# Substitutions in a nanobody directed at an ant DUF4806 domain-containing protein

The surface covered by the binder was a largely hydrophobic patch, formed by helices and a connecting loop, on a DUF4806 domain-containing protein from ants (Formicidae). The binder was a nanobody (VHH) of 117 residues. All structures and outcomes described here were computational predictions, and none was measured in the laboratory.

Target sequence: MLRMQAASNVMLKNITERLKKIEAAIKNRGQNVEEVNDNLIAPFLPLNAIDIVKEFDALLKMSHDTTRQFKHLISKTGGNNARDGIHRIFKKTFTNECAMKCSWKGHRNNFQVSNLHLTQIIKRQVIMRFTTCTEGEFDFITAEWFRFAQQRYKREKSKEIIMEENTEDD

Starting binder sequence: QVQLQESGGGLVQAGGSLRLSCAASGSGLFIYRMGWYRQAPGKQRELVAVIVGQKIDYADSVKGRFTISRDNAKNTVYLQMDSLRPEDTAVYYCNAILILNLSQDYWGQGTQVTVSS

Co-folded model of the target and the binder:
Amino acid sequence: MLRMQAASNVMLKNITERLKKIEAAIKNRGQNVEEVNDNLIAPFLPLNAIDIVKEFDALLKMSHDTTRQFKHLISKTGGNNARDGIHRIFKKTFTNECAMKCSWKGHRNNFQVSNLHLTQIIKRQVIMRFTTCTEGEFDFITAEWFRFAQQRYKREKSKEIIMEENTEDD
Amino acid sequence: QVQLQESGGGLVQAGGSLRLSCAASGSGLFIYRMGWYRQAPGKQRELVAVIVGQKIDYADSVKGRFTISRDNAKNTVYLQMDSLRPEDTAVYYCNAILILNLSQDYWGQGTQVTVSS
Repeated sequence: MLRMQAASNVMLKNITERLKKIEAAIKNRGQNVEEVNDNLIAPFLPLNAIDIVKEFDALLKMSHDTTRQFKHLISKTGGNNARDGIHRIFKKTFTNECAMKCSWKGHRNNFQVSNLHLTQIIKRQVIMRFTTCTEGEFDFITAEWFRFAQQRYKREKSKEIIMEENTEDD
Repeated sequence: QVQLQESGGGLVQAGGSLRLSCAASGSGLFIYRMGWYRQAPGKQRELVAVIVGQKIDYADSVKGRFTISRDNAKNTVYLQMDSLRPEDTAVYYCNAILILNLSQDYWGQGTQVTVSS
């Protein structure tokens, strides 16, 4: 048992290393050089379901390396001003489908995002970069972004329906 | 620490379907890279499907026919196998690898899938 488990662990490490190299090669074809890697955050982003939001938030709380990778992603995300920066960060973090199930305070059975660890990380990073942005401004802009998620999602789905109608039915 | 139990294997005709389940006890599944592997007699164990976070990957031989999914509320990973072929005959194993320490992995005991022609 122990020898078989040890051999399996070595084999899995080798497979994992090969998968990591393949993923890096695909990523490098159209992108910038990564600092270390993003292997802890990439499997979760963009967050596409409430369960994934909860999982990612828990992982950030328990892993300094995950938090460092997420901060690095935020630092690489551009923005002309705080509003633009906040919008770009959340676009990379949440799908519209997931975001429309969320709200700042959790009203109307939506999942509350204001108290998430990931949200507080983003807030601190944005305010450090855009020093004239207040916490109130961050909160307002972020709440607004989630409030309009359904409208963004409907636009996204409308484009998909047009494509499907071209291939649907005899 | 997680314990894994596969179920859902059996005998099925070519072209048929089966759904494998991997029930976990102990830790929640979100901290693991979950995978299905299979081993046919006289062959090496091979990866079939893997899920971590929202990322899913498949072996080329099963793409479009097999679907991996996860239900965190039931602490269970599934492998939906459609359009089964005789070459899919194997023992199927569930695997969990801790994402924060890839040297810690766990295996189920396996479930037999037999596809008759």

Residues were numbered sequentially along each chain, without an antibody numbering scheme. In the starting model, the binder's CDR1 placed F30 against target E55 and A58, and I31 against target M62. In CDR2, V52, Q54 and K55 gathered around target P43, with Q54 also hydrogen bonding to the adjoining loop. In CDR3, I99 and L100 together covered target L40, F44, L59 and S63. From the framework, R70 formed a salt bridge and N72 a hydrogen bond with target E55.

All substitutions were in the binder. Each variant was made from, and compared with, the best design up to that point, called the parent sequence.

## 1. I99->N and D105->E

The CDR3 substitutions I99->N and D105->E greatly reduced predicted binding. Binder I99 had rested against target F44 and L59, whereas D105 had no stable contact, and the variant could not be placed reliably on the target. A polar amide probably suited that hydrophobic surface poorly, although the two changes were not separated.

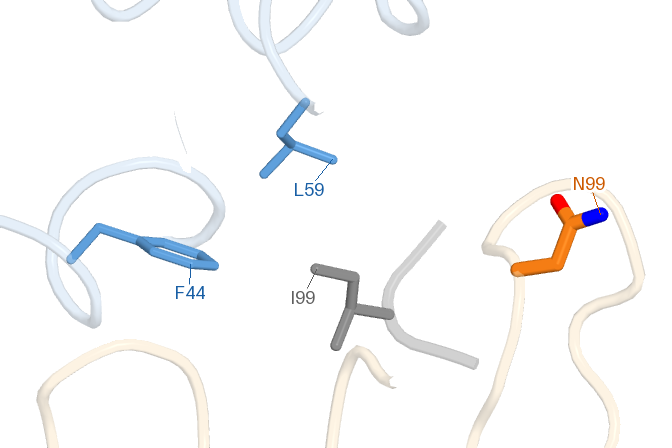
I99->N overlaid on the parent pose, with the old side chain in gray, the new one in orange, and target F44 and L59 in blue. The close-ups each come from a single predicted structure, whose polar contacts are dashed; a bond that most other predictions lack is treated as absent in the text.

## 2. F30->Y and D57->E

With F30->Y in CDR1 and D57->E in CDR2, predicted binding was sharply reduced. The ring of binder F30 had lain against target E55 and A58, while D57 had no regular partner. No dependable binding mode emerged. The added tyrosine hydroxyl may have been hard to accommodate against the helix, but an effect of D57->E could not be excluded.

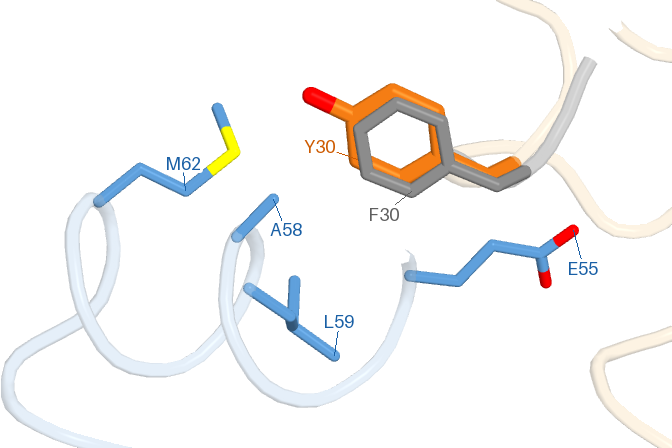
F30->Y beside target E55, A58, L59 and M62.

## 3. G53->Y and Q54->L

Combining G53->Y and Q54->L in CDR2 strongly reduced predicted binding. Binder G53 had only grazed target P43, F44 and I52, but Q54 had hydrogen bonded to the target backbone at P43, L45, P46 and N48, and to the N48 side chain. The variant's placement was uncertain. Leucine cannot form side-chain hydrogen bonds and tyrosine needs far more room than glycine, so either change could have dislodged CDR2.

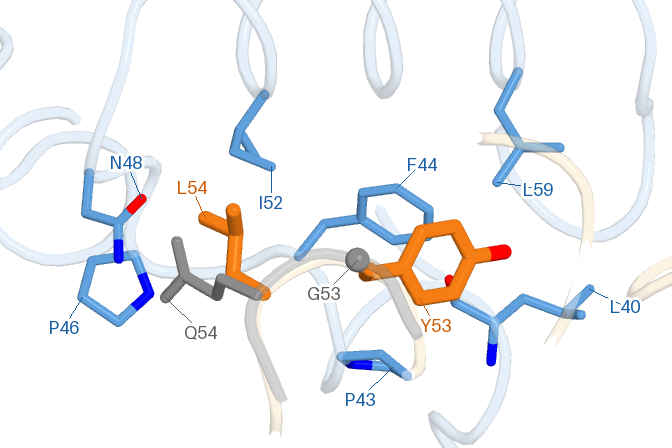
G53->Y and Q54->L overlaid on the parent pose, near target P43, F44, P46, N48 and I52.

## 4. I31->L and V52->A

Predicted binding was essentially unchanged by I31->L and V52->A. Leucine at binder position 31 met target M62 as isoleucine had, consistent with an exchange between similar hydrophobic residues. The smaller A52 only brushed target P43, where valine had packed, and the binder shifted. That loss carried no evident net cost, and the parent sequence was retained.

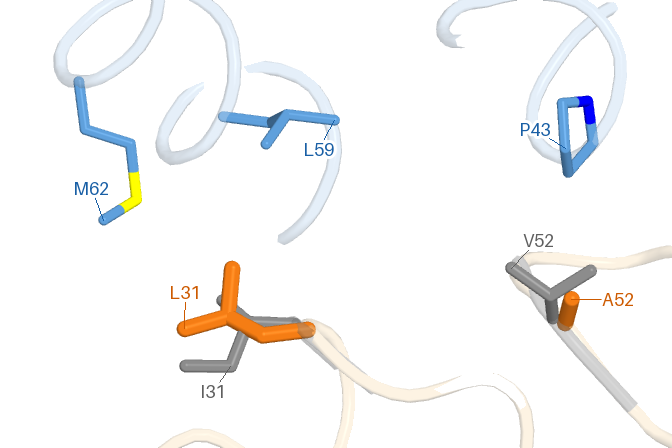
I31->L and V52->A with target P43, L59 and M62.

## 5. V52->L and L98->N

The pairing of V52->L in CDR2 with L98->N in CDR3 greatly improved predicted binding. Binder L52 reached both target P43 and F44, where valine had reached only P43. The binder also repositioned: its F30 gained target L59, and its I99 exchanged target F44 for L40. Position 98 had no persistent contact before or after. Fuller hydrophobic coverage by L52 was a plausible explanation, although N98 may have contributed indirectly. This variant became the parent sequence.

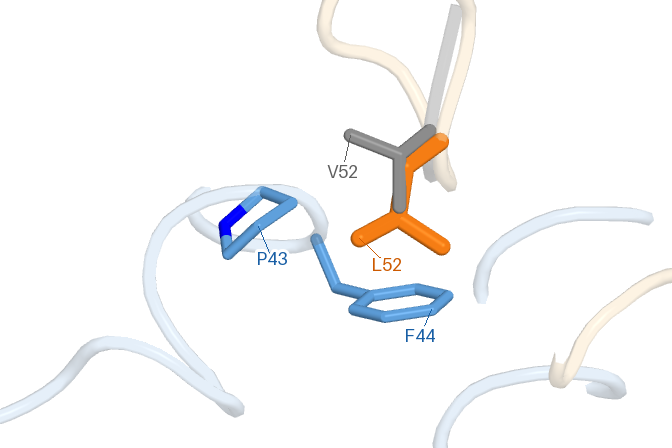
V52->L next to target P43 and F44.

## 6. F30->M and I31->T

A large reduction in predicted binding followed the CDR1 substitutions F30->M and I31->T. In the parent, binder F30 spanned target E55, A58, L59 and M62, and I31 also leaned on M62. The variant gave no trustworthy complex. Replacing a flat ring with a flexible chain while making its neighbor smaller and more polar probably weakened packing along this helix.

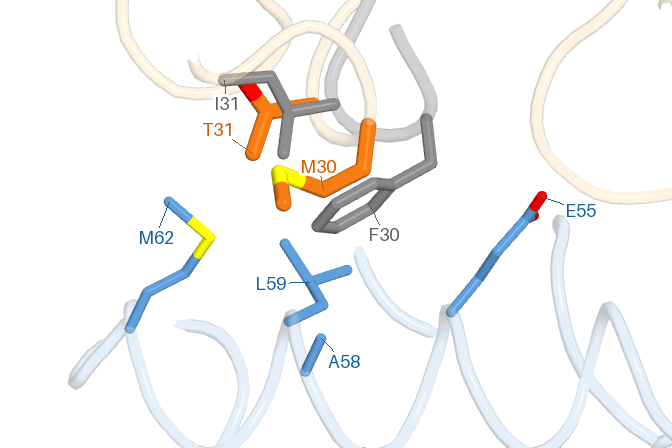
F30->M and I31->T overlaid on the parent pose, with target E55, A58, L59 and M62.

## 7. I31->T and L100->H

When I31->T was combined with L100->H in CDR3, predicted binding was again greatly reduced. Binder I31 had contacted target M62, and L100 had sat among target L40, L59, M62 and S63. New contacts could not be assigned with confidence. Both changes brought polar groups to a mostly nonpolar surface, a likely penalty. I31->T was shared with variant 6, but its own cost was unresolved.

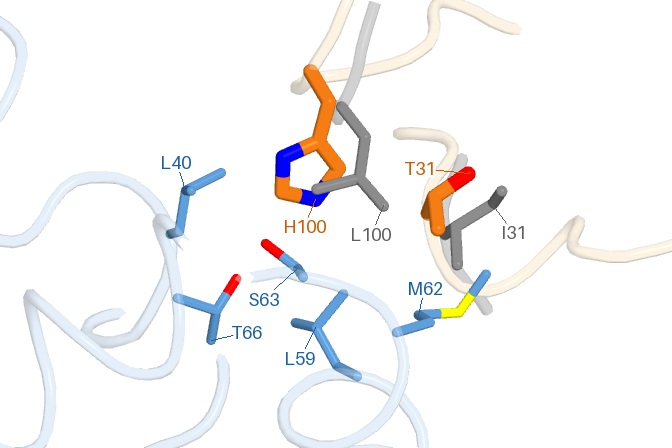
I31->T and L100->H overlaid on the parent pose, with target L40, L59, M62, S63 and T66.

## 8. I97->K and L102->P

Predicted binding was improved by I97->K and L102->P in CDR3. Neither position touched the target consistently before or after, so the contacts did not explain the gain. Proline might have restricted the loop's flexibility, but this was conjecture. Both substitutions were carried forward in the parent sequence, alongside V52->L and L98->N.

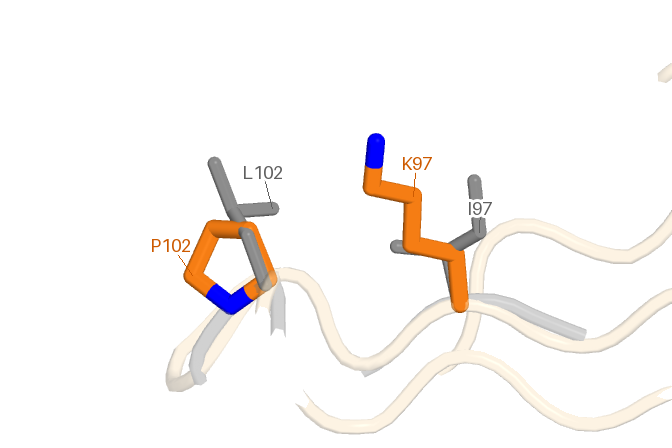
I97->K and L102->P, with no target residue close enough to be drawn.

## 9. G53->N and Q54->M

Introducing G53->N and Q54->M reduced predicted binding severely. Binder M54 kept the main-chain hydrogen bond to target P43 but lost glutamine's bonds to P46 and N48 and its packing against F44 and N48. Binder N53 bonded to the target P43 backbone and pressed against P43 and F44. Meanwhile, binder F30 left target A58, L59 and M62 for F44 and I52. The new contacts apparently did not offset the lost polar network and the displacement of F30.

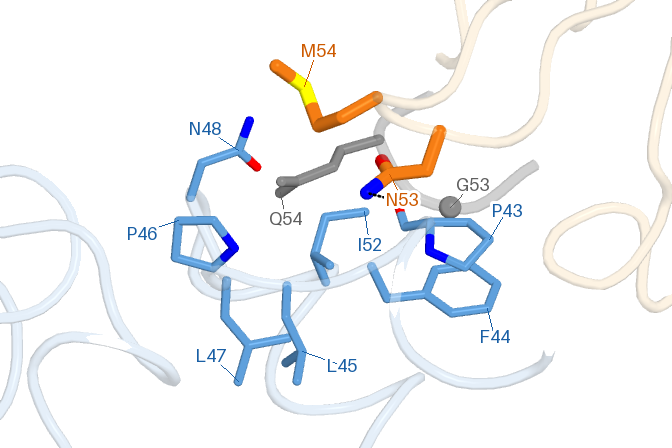
G53->N and Q54->M with target residues P43 through N48 and I52.

## 10. L52->A and Q54->N

The variant carrying L52->A and Q54->N showed reduced predicted binding. Binder A52 scarcely reached target P43 and no longer covered F44, and binder I31 lost target M62. N54 preserved a polar network, hydrogen bonding to the target backbone at P43, F44 and P46, while binder K55 gained a bond to the backbone of target L45. Lost hydrophobic packing therefore seemed the likelier cause. Alanine had been tolerated in variant 4, but there it replaced a valine that made less contact.

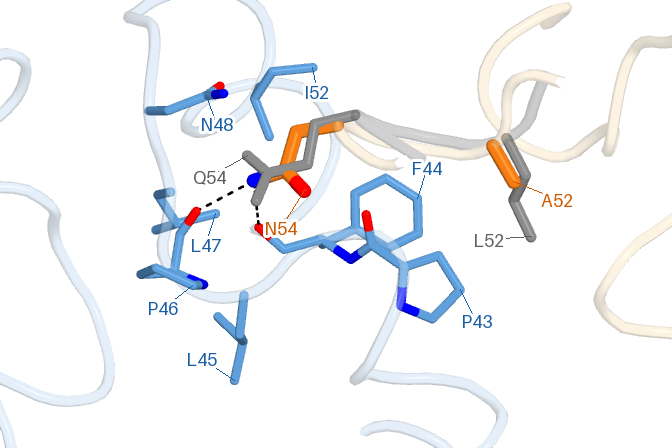
L52->A and Q54->N with target residues P43 through N48 and I52.

## 11. G53->Y and I99->V

Together, G53->Y and I99->V greatly reduced predicted binding. Binder G53 had skimmed target P43, F44, I52 and E55, and I99 had lain against target L40 and L59. As in variant 3, which also contained Y53, no reliable arrangement was found. Crowding by tyrosine was a reasonable inference, though shortening residue 99 could also have mattered.

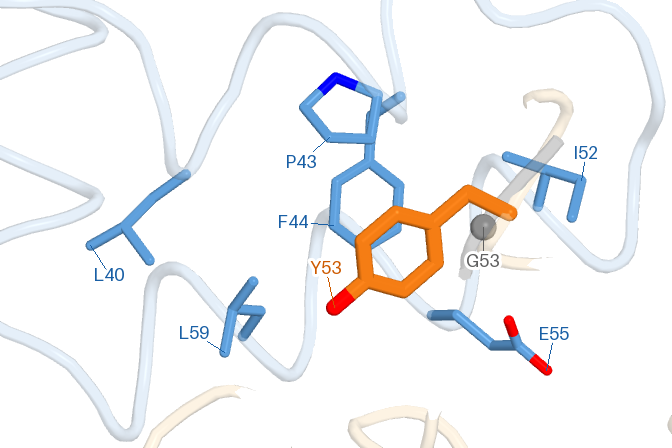
G53->Y among target L40, P43, F44, I52, E55 and L59.

## 12. F30->E and L100->I

Predicted binding was strongly reduced with F30->E and L100->I. Binder E30 still met target E55 and A58 but not L59 or M62. Binder I100 kept target L59 and S63 while trading L40 for M62, and Q54 lost its bond to the target N48 backbone. Glutamate both removed aromatic packing and put a negative charge near target E55, which probably contributed, as might the altered branching at position 100.

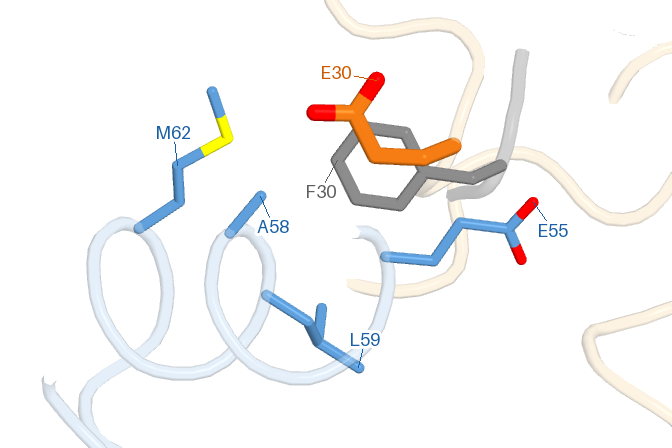
F30->E beside target E55, A58, L59 and M62.

## 13. I99->V and L100->P

The adjacent substitutions I99->V and L100->P produced a large reduction in predicted binding. Both new residues contacted only target L59, so that both lost L40 and position 100 also lost S63. Binder F30 lost target L59, while Q54 gained a bond to the target F44 backbone. Hydrophobic character alone seemed insufficient without adequate reach, and proline may also have distorted CDR3.

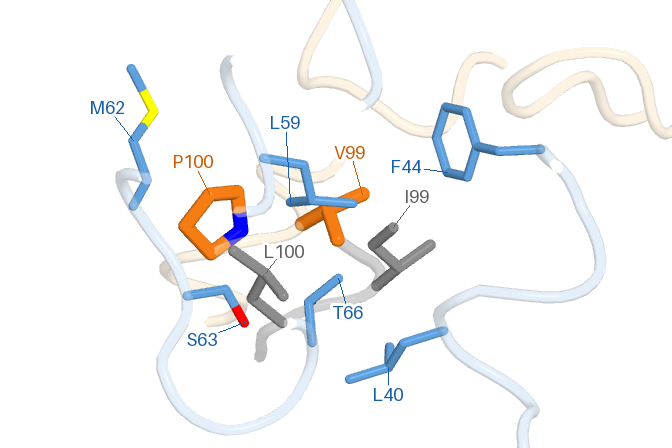
I99->V and L100->P with target L40, F44, L59, M62, S63 and T66.

## 14. I31->L and Q54->N

I31->L combined with Q54->N left predicted binding about unchanged. Binder L31 maintained contact with target M62. N54 gave up the hydrogen bonds to target N48, but kept those to P43 and P46, added one to the F44 backbone and reached I52. Binder K55 again bonded to the target L45 backbone. The shorter amide thus appeared to be an adequate replacement, pointing to L52->A as the main liability in variant 10. The parent sequence was kept.

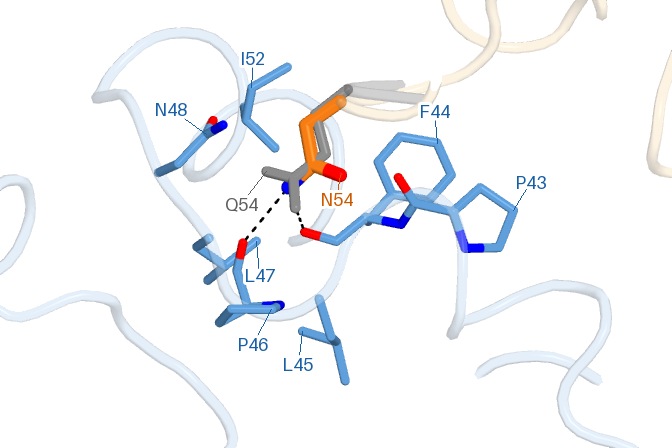
Q54->N with target residues P43 through N48 and I52.

## 15. I31->L and G53->H

With I31->L and G53->H, predicted binding was greatly reduced. Binder L31 still met target M62, and H53 settled against target P43 and F44. Although Q54 gained a bond to the target F44 backbone, binder F30 lost target A58, L59 and M62, as in variant 9. Because I31->L had been tolerated twice, histidine was the probable cause, its bulk perhaps shifting F30 out of its seat on the helix.

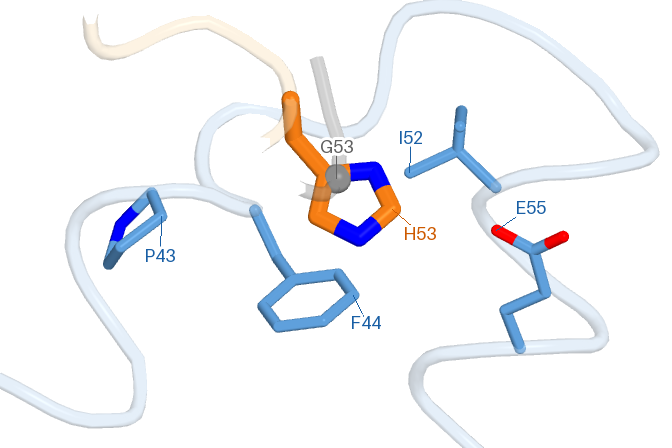
G53->H near target P43, F44, I52 and E55.

## Final design and preferences of the target

The best design was variant 8, which carried V52->L, I97->K, L98->N and L102->P. Its interface was modelled with confidence, and its predicted binding was greatly improved over the start.

Final binder sequence: QVQLQESGGGLVQAGGSLRLSCAASGSGLFIYRMGWYRQAPGKQRELVAVILGQKIDYADSVKGRFTISRDNAKNTVYLQMDSLRPEDTAVYYCNAKNILNPSQDYWGQGTQVTVSS

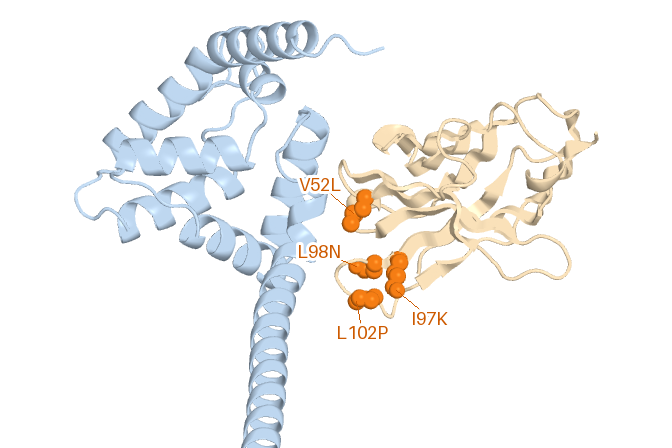
The whole final complex, with the target in pale blue, the binder in pale orange and side chains that differ from the start as orange spheres.

The predictions favored broad hydrophobic coverage of the target's helices. This came from binder F30 across target E55, A58, L59 and M62, isoleucine or leucine at position 31 against target M62, L52 over target P43 and F44, and I99 and L100 reaching target L40 and L59. The target's loop was best matched by an amide at binder position 54, either glutamine or asparagine, that could hydrogen bond to its backbone. Framework R70 and N72 remained paired with target E55 but were never varied. Binder K97, N98 and P102 accompanied the gains without stable contacts of their own.

Because substitutions came in pairs, individual preferences remained inferences. Within that limit, the predictions favored keeping glycine at binder position 53, where every larger residue tried accompanied a large loss. They disfavored replacing F30, placing polar side chains at 31, 99 or 100, shortening L52, I99 or L100, and putting a nonpolar side chain at 54.